The target is human SSU72, a phosphatase that acts on the C-terminal domain of RNA polymerase II. The site is a largely hydrophobic patch of strands, flanked by a loop and an acidic helix.

Target sequence: MPSSPLRVAVVCSSNQNRSMEAHNILSKRGFSVRSFGTGTHVKLPGPAPDKPNVYDFKTTYDQMYNDLLRKDKELYTQNGILHMLDRNKRIKPRPERFQNCKDLFDLILTCEERVYDQVVEDLNSREQETCQPVHVVNVDIQDNHEEATLGAFLICELCQCIQHTEDMENEIDELLQEFEEKSGRTFLHTVCFY

Starting minibinder, 76 residues: DRFKDFLRELLEMVQNDAPEDEMLDLVRDFADNIDQSLSESEIERQRKIVKFQIAYIQKPNFKPNLIKLIRIALSQ

Computed backbone of the complex, before any changes:
């Protein structure tokens, strides 16, 4: 791995905030990165906690932007969602579901334990052919704009450290322990195989 | 099949908590004697699996991952 590009996936539930912030920062740092959600639908905050805006994954970020602009420009400007959607559409046209992607990754970062479990379940449900390992790592990141940015920088620092190892397979567990100690965050980790 | 016989022997050793050096000896001996009559793609596949097995044997917390790797390779 150290001599070839690290293939990174970043995954949250809706592929809107946490995974897209990490995607943005990682891609600007030159990483091979894809981003996904594991949810059945895309959910964005609405006018009340029990009234979210719900979209399918086929809906583009631009379509979501125009829909929310029409519904309540002031609310979605104030809460940062229109800005987030405008940033997202410059990265890719629409959210993507992890379960639909067959590309190979070396490292998958998830942002909450439920998403971690869904990714691991999906990978283990596939037909394994090559025994090529993929590392699935979770760090809990709250789904708000400030925490998404902080989590994205933490993920970027971790990816940089992994990329600079001589042998990822032998070094990743010690790196994760160091990151746990420095950050005070718990990192879940397992290996799946393609 | 020599590869599957090797895998079954390694799995038994791992499940019985055999000493690390004995497991490494088995895996390294297999790696040195991979059947060269196999296709190049199969030889490379076996070499990659063995490389990951060596890494996981040396890390006790990776025992579940090692067992998973062996079982996947046996199913193919």
């Amino acid at each position: 791995m150290p001599s070839s590009p690290l293939r990174v996936a970043v995954v949250c539930s809706s592929n809107q905030n946490r995974s897209m912030e990490a995607h943005n920062i990682l891609s600007k740092r030159g990483f091979s990165v894809r981003s996904f959600g594991t949810g059945t639908h895309v959910k964005l905050p609405g006018p009340a906690p029990d009234k979210p805006n719900v979209y399918d994954f086929k809906t583009t970020y631009d379509q979501m932007y125009n829909d929310l602009l029409r519904k309540d420009k002031e609310l979605y400007t104030q809460n940062g969602i229109l800005h987030m959607l405008d940033r997202n559409k410059r990265i890719k046209p629409r959210p993507e579901r992890f379960q639909n992607c067959k590309d190979l990754f070396d490292l998958i970062l998830t942002c909450e334990e439920r998403v971690y479990d869904q990714v691991v379940e999906d990978l283990n449900s596939r037909e394994q052919e090559t025994c090529q390992p993929v590392h699935v790592v979770n760090v809990d990141i709250q789904d708000n704009h400030e925490e998404a940015t902080l989590g994205a920088f933490l993920i970027c620092e971790l990816c940089q450290c992994i990329q600079h190892t001589e042998d990822m397979e032998n070094e990743i567990d010690e790196l994760l322990q160091e990151f746990e100690e420095k950050s005070g965050r718990t990192f879940l980790h397992t290996v799946c195989f393609y | 099949d020599r590869f599957k016989d090797f895998l079954r022997e390694l799995l038994e050793m791992v499940q019985n908590d055999a000493p690390e050096d004995e497991m490494l000896d088995l895996v390294r001996d297999f790696a040195d004697n991979i059947d060269q009559s196999l296709s190049e793609s199969e030889i490379e596949r076996q070499r990659k699996i063995v490389k990951f097995q060596i890494a996981y044997i040396q890390k006790p917390n990776f025992k579940p991952n090692l067992i998973k790797l062996i079982r996947i390779a046996l199913s193919q």

The binder's third and fourth helices cover target C131, P133, V191 and F193, while their connecting loop reaches target N170 and D173. All structures and binding outcomes here are computed, not measured.

## Variant 1: Y56H+I72T+Q76A

Binder Y56 hydrogen-bonds to target E169 and rests on F193. Binder I72 covers target Q128, C131 and F193, and binder Q76 hydrogen-bonds to the target backbone at Q128 and E129.

Y56H+I72T+Q76A is likely a large setback, and the starting design stays. No reliable complex is predicted. Lost hydrophobic cover over F193 is a plausible cause, though no single mutation can be blamed.

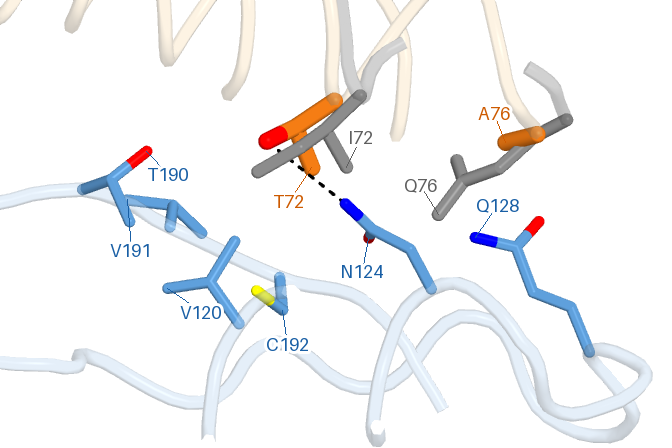
I72T and Q76A near target N124, Q128 and V191, with the old binder overlaid on the new pose, old side chains gray, new ones orange and target residues blue. The close-ups each come from a single predicted structure, whose polar contacts are dashed; some don't hold up in repeat predictions, and the text doesn't count them.

## Variant 2: R45Y+N65L+Q76H

Binder R45 grazes target E129, binder N65 lies against target V191, and binder Q76 holds the target loop's backbone.

When R45Y+N65L+Q76H is applied, binding should persist about unchanged, and the mutations are not kept. Y45 meets target T130 and C131, L65 adds target F193, and H76 retains the bond to target Q128. These gains may be offset by lost hydrogen bonds, including that from binder Y56 to target E169.

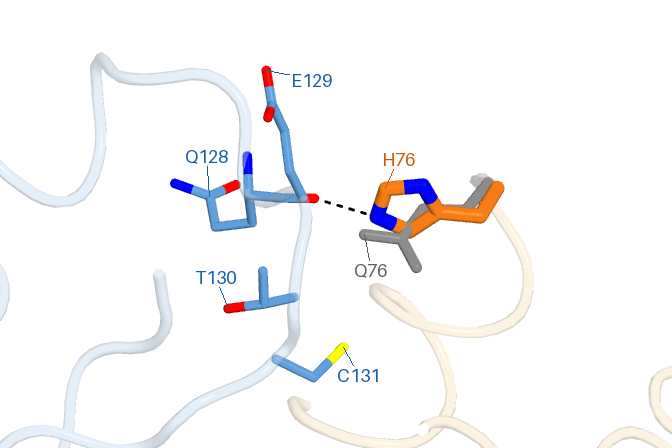
Q76H beside target Q128 and E129.

## Variant 3: Y56N

Binder Y56, in helix 3, spans target E169 and F193.

Y56N, placed in the best design so far, shifts predicted binding very unfavorably and is discarded. The binder finds no dependable placement. Since variant 2 tolerates losing the hydrogen bond, the aromatic ring is probably what matters.

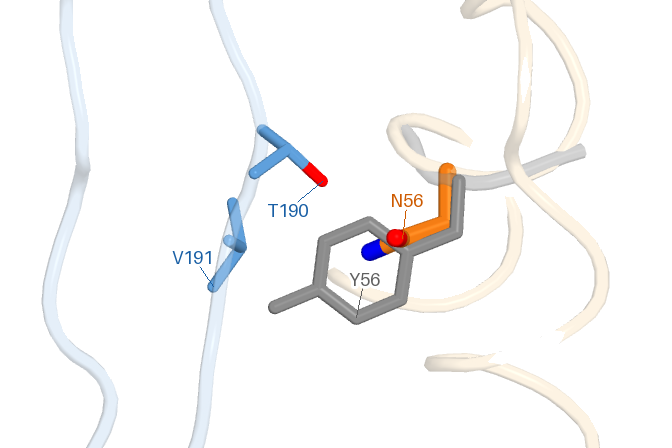
Y56N near target T190 and V191, with the old binder overlaid on the new pose.

## Variant 4: N61K+N65L

In binder helix 4, N61 only brushes target D173, and N65 touches target V191.

If N61K+N65L were made, binding would probably be compromised, so the starting design stays. L65 again reaches target V191 and F193, but K61 finds no lasting partner despite the nearby acid. N65L also appears in the neutral variant 2, which casts suspicion on N61K without isolating it.

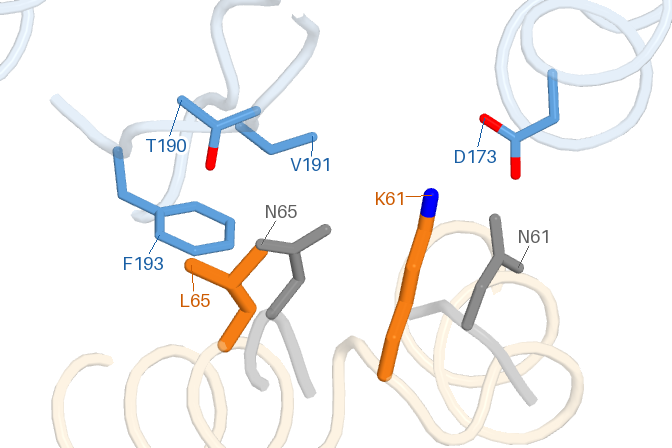
N61K and N65L with target D173, V191 and F193.

## Variant 5: F62M

The ring of binder F62, in helix 4, lies against target D173 and H189.

With F62M, the binder is expected to hold the target about as firmly, and the mutation is not kept. The flexible methionine settles on target V191 instead, apparently trading one packing contact for another.

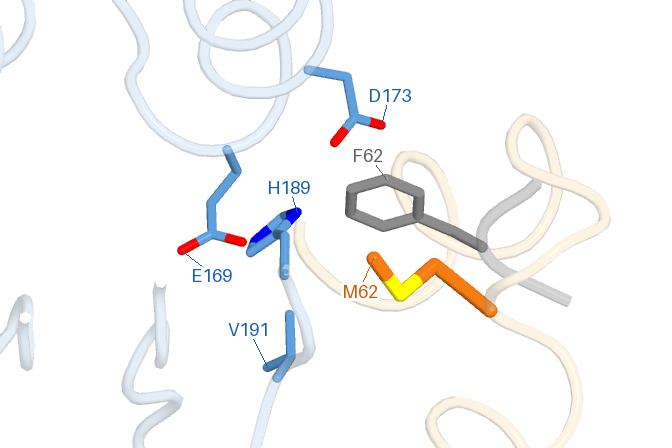
F62M among target D173, H189 and V191.

## Variant 6: A55N+K68M+Q76L

Binder A55 scarcely reaches target E169 and N170. Binder K68 bonds to the backbone of target V191 and leans on F193, while binder Q76 bonds to the target loop.

Given A55N+K68M+Q76L, predicted binding drops sharply, and the set is discarded. No trustworthy pose emerges. Methionine and leucine side chains cannot donate hydrogen bonds, which may contribute, but the cause is unresolved.

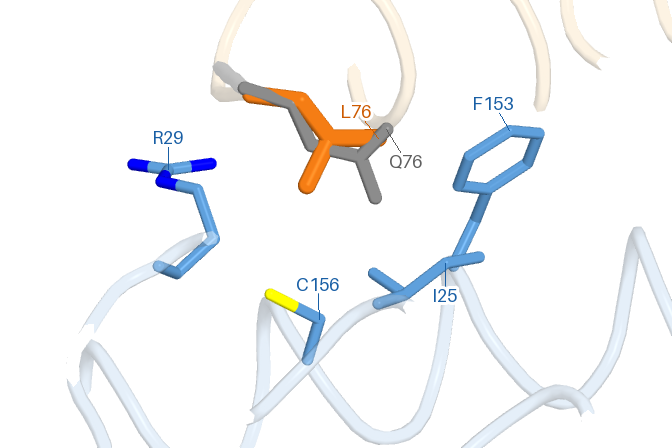
Q76L near target I25, R29 and F153, with the old binder overlaid on the new pose.

## Variant 7: K59R+L69F

From the binder's loop, K59 forms a salt bridge with target D173 and bonds to the N170 backbone. Binder L69 sits on target C131 and F193.

K59R+L69F is likely a major setback and is not kept. The modelled placement becomes uncertain. Both mutations preserve chemical class but add bulk, so either may overfill a snug site.

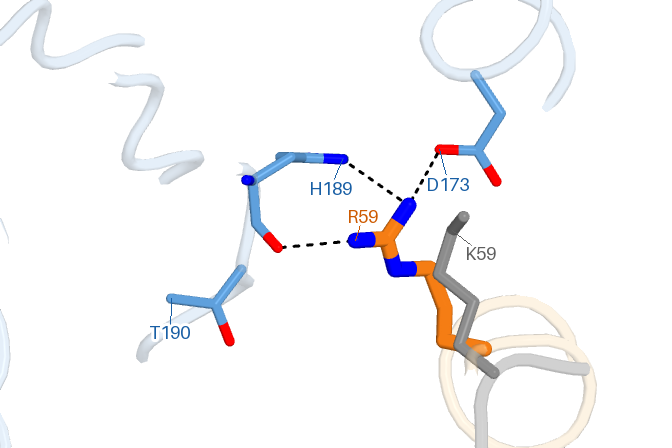
K59R near target D173 and H189, with the old binder overlaid on the new pose.

## Variant 8: R45K+A55I+R71Q

In binder helix 3, R45 skims target E129, and A55 skims target E169 and N170. Binder R71 has no stable target contact.

When R45K+A55I+R71Q is applied, binding should strengthen greatly, making this the best design so far. K45 bonds to the target E129 backbone, I55 presses against target E169 and N170, and Q71 remains unengaged. Binder N65 also gains hydrogen bonds to target T190 and V191. Isoleucine plausibly fills a gap while lysine secures the loop, but the credit belongs to the set.

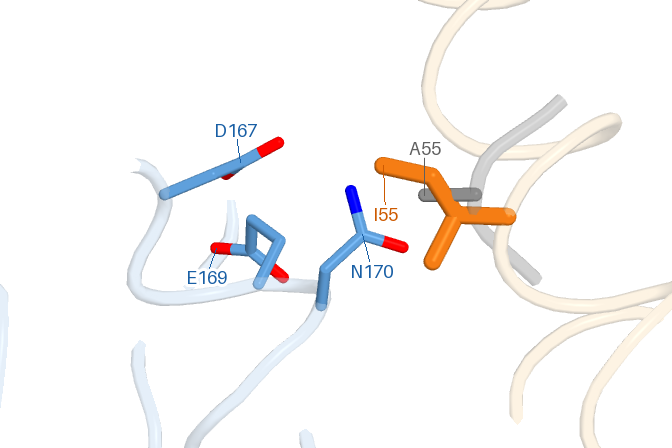
A55I facing target D167, E169 and N170.

## Variant 9: K45R+I55Q

Binder K45 now holds the target E129 backbone, and binder I55 covers target E169 and N170.

K45R+I55Q, placed in the best design so far, shifts computed binding strongly for the worse and is dropped. R45 merely grazes the target loop. Q55 bonds to target D167 and still touches E169, but leaves N170. The new polar contact apparently cannot repay the lost packing and backbone bond.

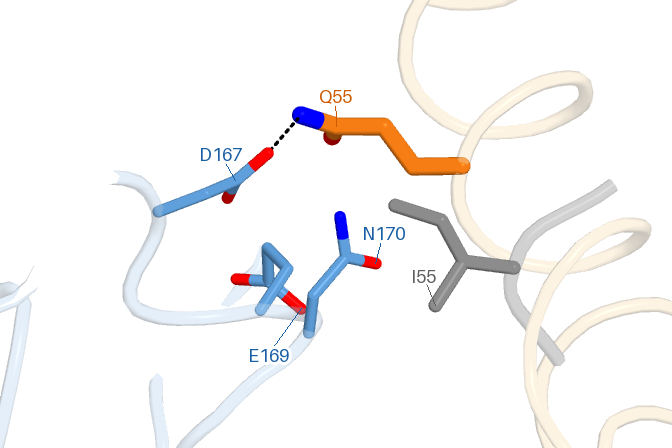
I55Q beside target D167, E169 and N170.

## Variant 10: F52M

Binder F52, in helix 3, contacts target P133 and E169.

If F52M were made, binding would probably be slightly improved, and it is carried forward. M52 keeps only P133. Binder K51 gains a salt bridge to target D167, while binder Y56 loses its bond to target E169. A flexible side chain may let the helix settle a little better.

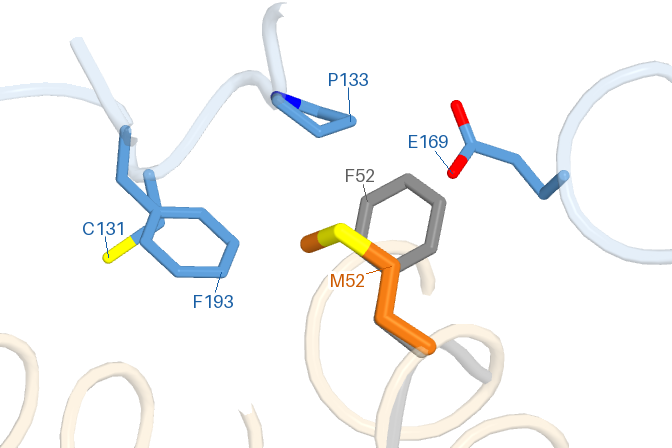
F52M with target P133, E169 and F193.

## Variant 11: I49V+I72R

Binder I49 rests on target C131, and binder I72 on target Q128, C131 and F193.

With I49V+I72R, the binder is predicted to hold the target far less firmly, and neither is kept. No convincing complex forms in the model. Burying a charge on this hydrophobic patch is probably costly, though the shorter valine may also loosen packing.

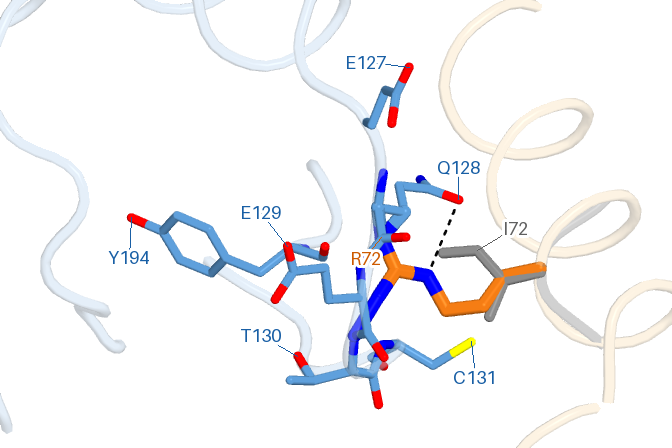
I72R near target Q128 and C131, with the old binder overlaid on the new pose.

## Variant 12: M52W+L69V+Q76S

Binder M52 touches target P133, binder L69 covers target C131 and F193, and binder Q76 bonds to the target loop.

Given M52W+L69V+Q76S, expected binding falls steeply, and the set is dropped. The pose is too uncertain to show why. Tryptophan may crowd the interface, while valine and serine may fall short of their partners.

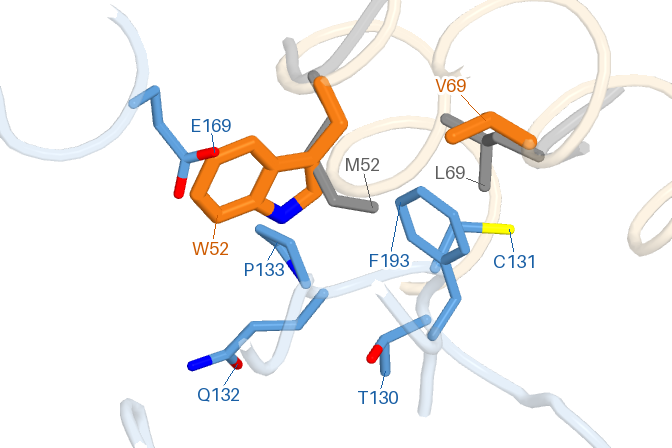
M52W and L69V near target C131, P133 and F193, with the old binder overlaid on the new pose.

## Variant 13: K48R+F62M

Binder K48 hydrogen-bonds to target Q132, and binder F62 now touches target D173, H189 and V191.

K48R+F62M is likely an improvement, and both are carried forward. R48 keeps the Q132 bond, lies along that residue and adds a bond to the target T130 backbone. M62 touches only target D173, while binder M52 gains target F193. Since F62M alone is neutral in the starting design, arginine's extra hydrogen-bond donors are the likelier cause, although the background differs.

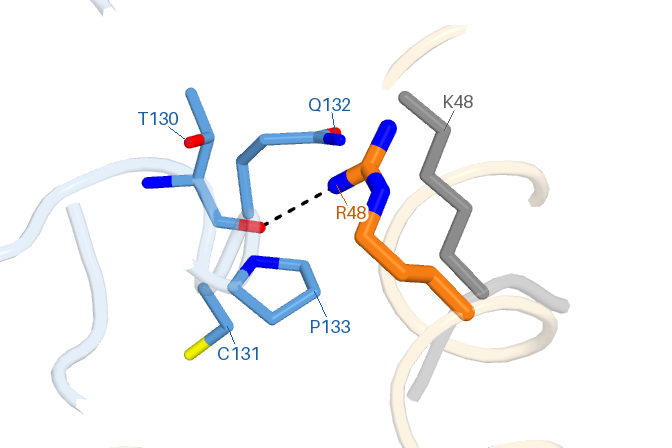
K48R beside target T130 and Q132.

## Variant 14: K68S

Binder K68, in helix 4, bonds to the target V191 backbone and lies across F193.

When K68S is applied, binding should stay roughly level, and lysine is retained. S68 hardly reaches F193, and binder M62 loses target D173. The contacts do not explain why these losses cost so little.

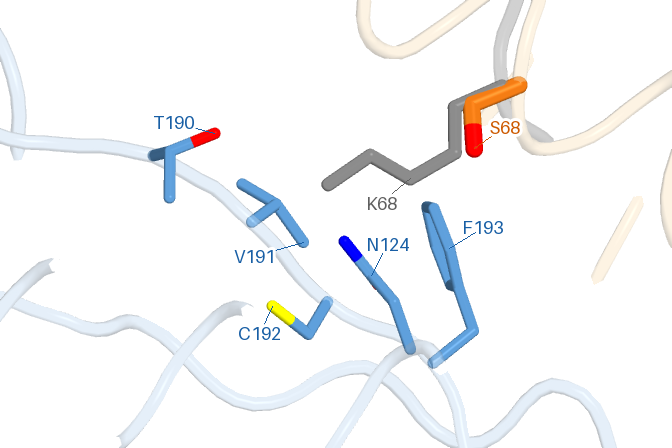
K68S near target V191 and F193.

## What the target wants

The best design overall is variant 13, carrying R45K+K48R+F52M+A55I+F62M+R71Q, and it is predicted to bind far better than the start.

Final sequence: DRFKDFLRELLEMVQNDAPEDEMLDLVRDFADNIDQSLSESEIEKQRRIVKMQIIYIQKPNMKPNLIKLIQIALSQ

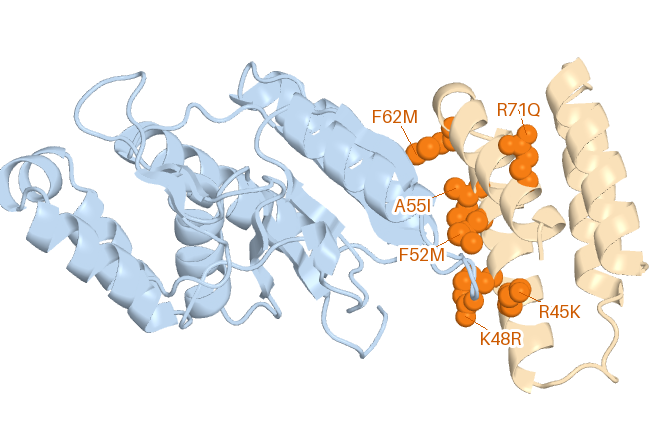
The final complex, with the target pale blue, the binder pale orange and side chains that differ from the start as orange spheres.

The predictions favor medium-sized hydrophobic side chains at binder I49, M52, L69 and I72, covering target C131, P133 and F193, with binder I55 against the acidic helix. Around this core they favor long, basic side chains: binder K45 and R48 bond to the target loop's backbone, while binder K51 and K59 pair with target D167 and D173. Binder N65 and Q76 add further hydrogen bonds. Binder position 62 accepts phenylalanine or methionine, and 68 lysine or serine.

The predictions also favor keeping binder Y56 aromatic, although it shows no steady target contact in the final model. They disfavor polar or charged replacements at binder positions 55 and 72, resizing L69 and enlarging M52 to tryptophan, though each of these warnings rests on mutations made in combination.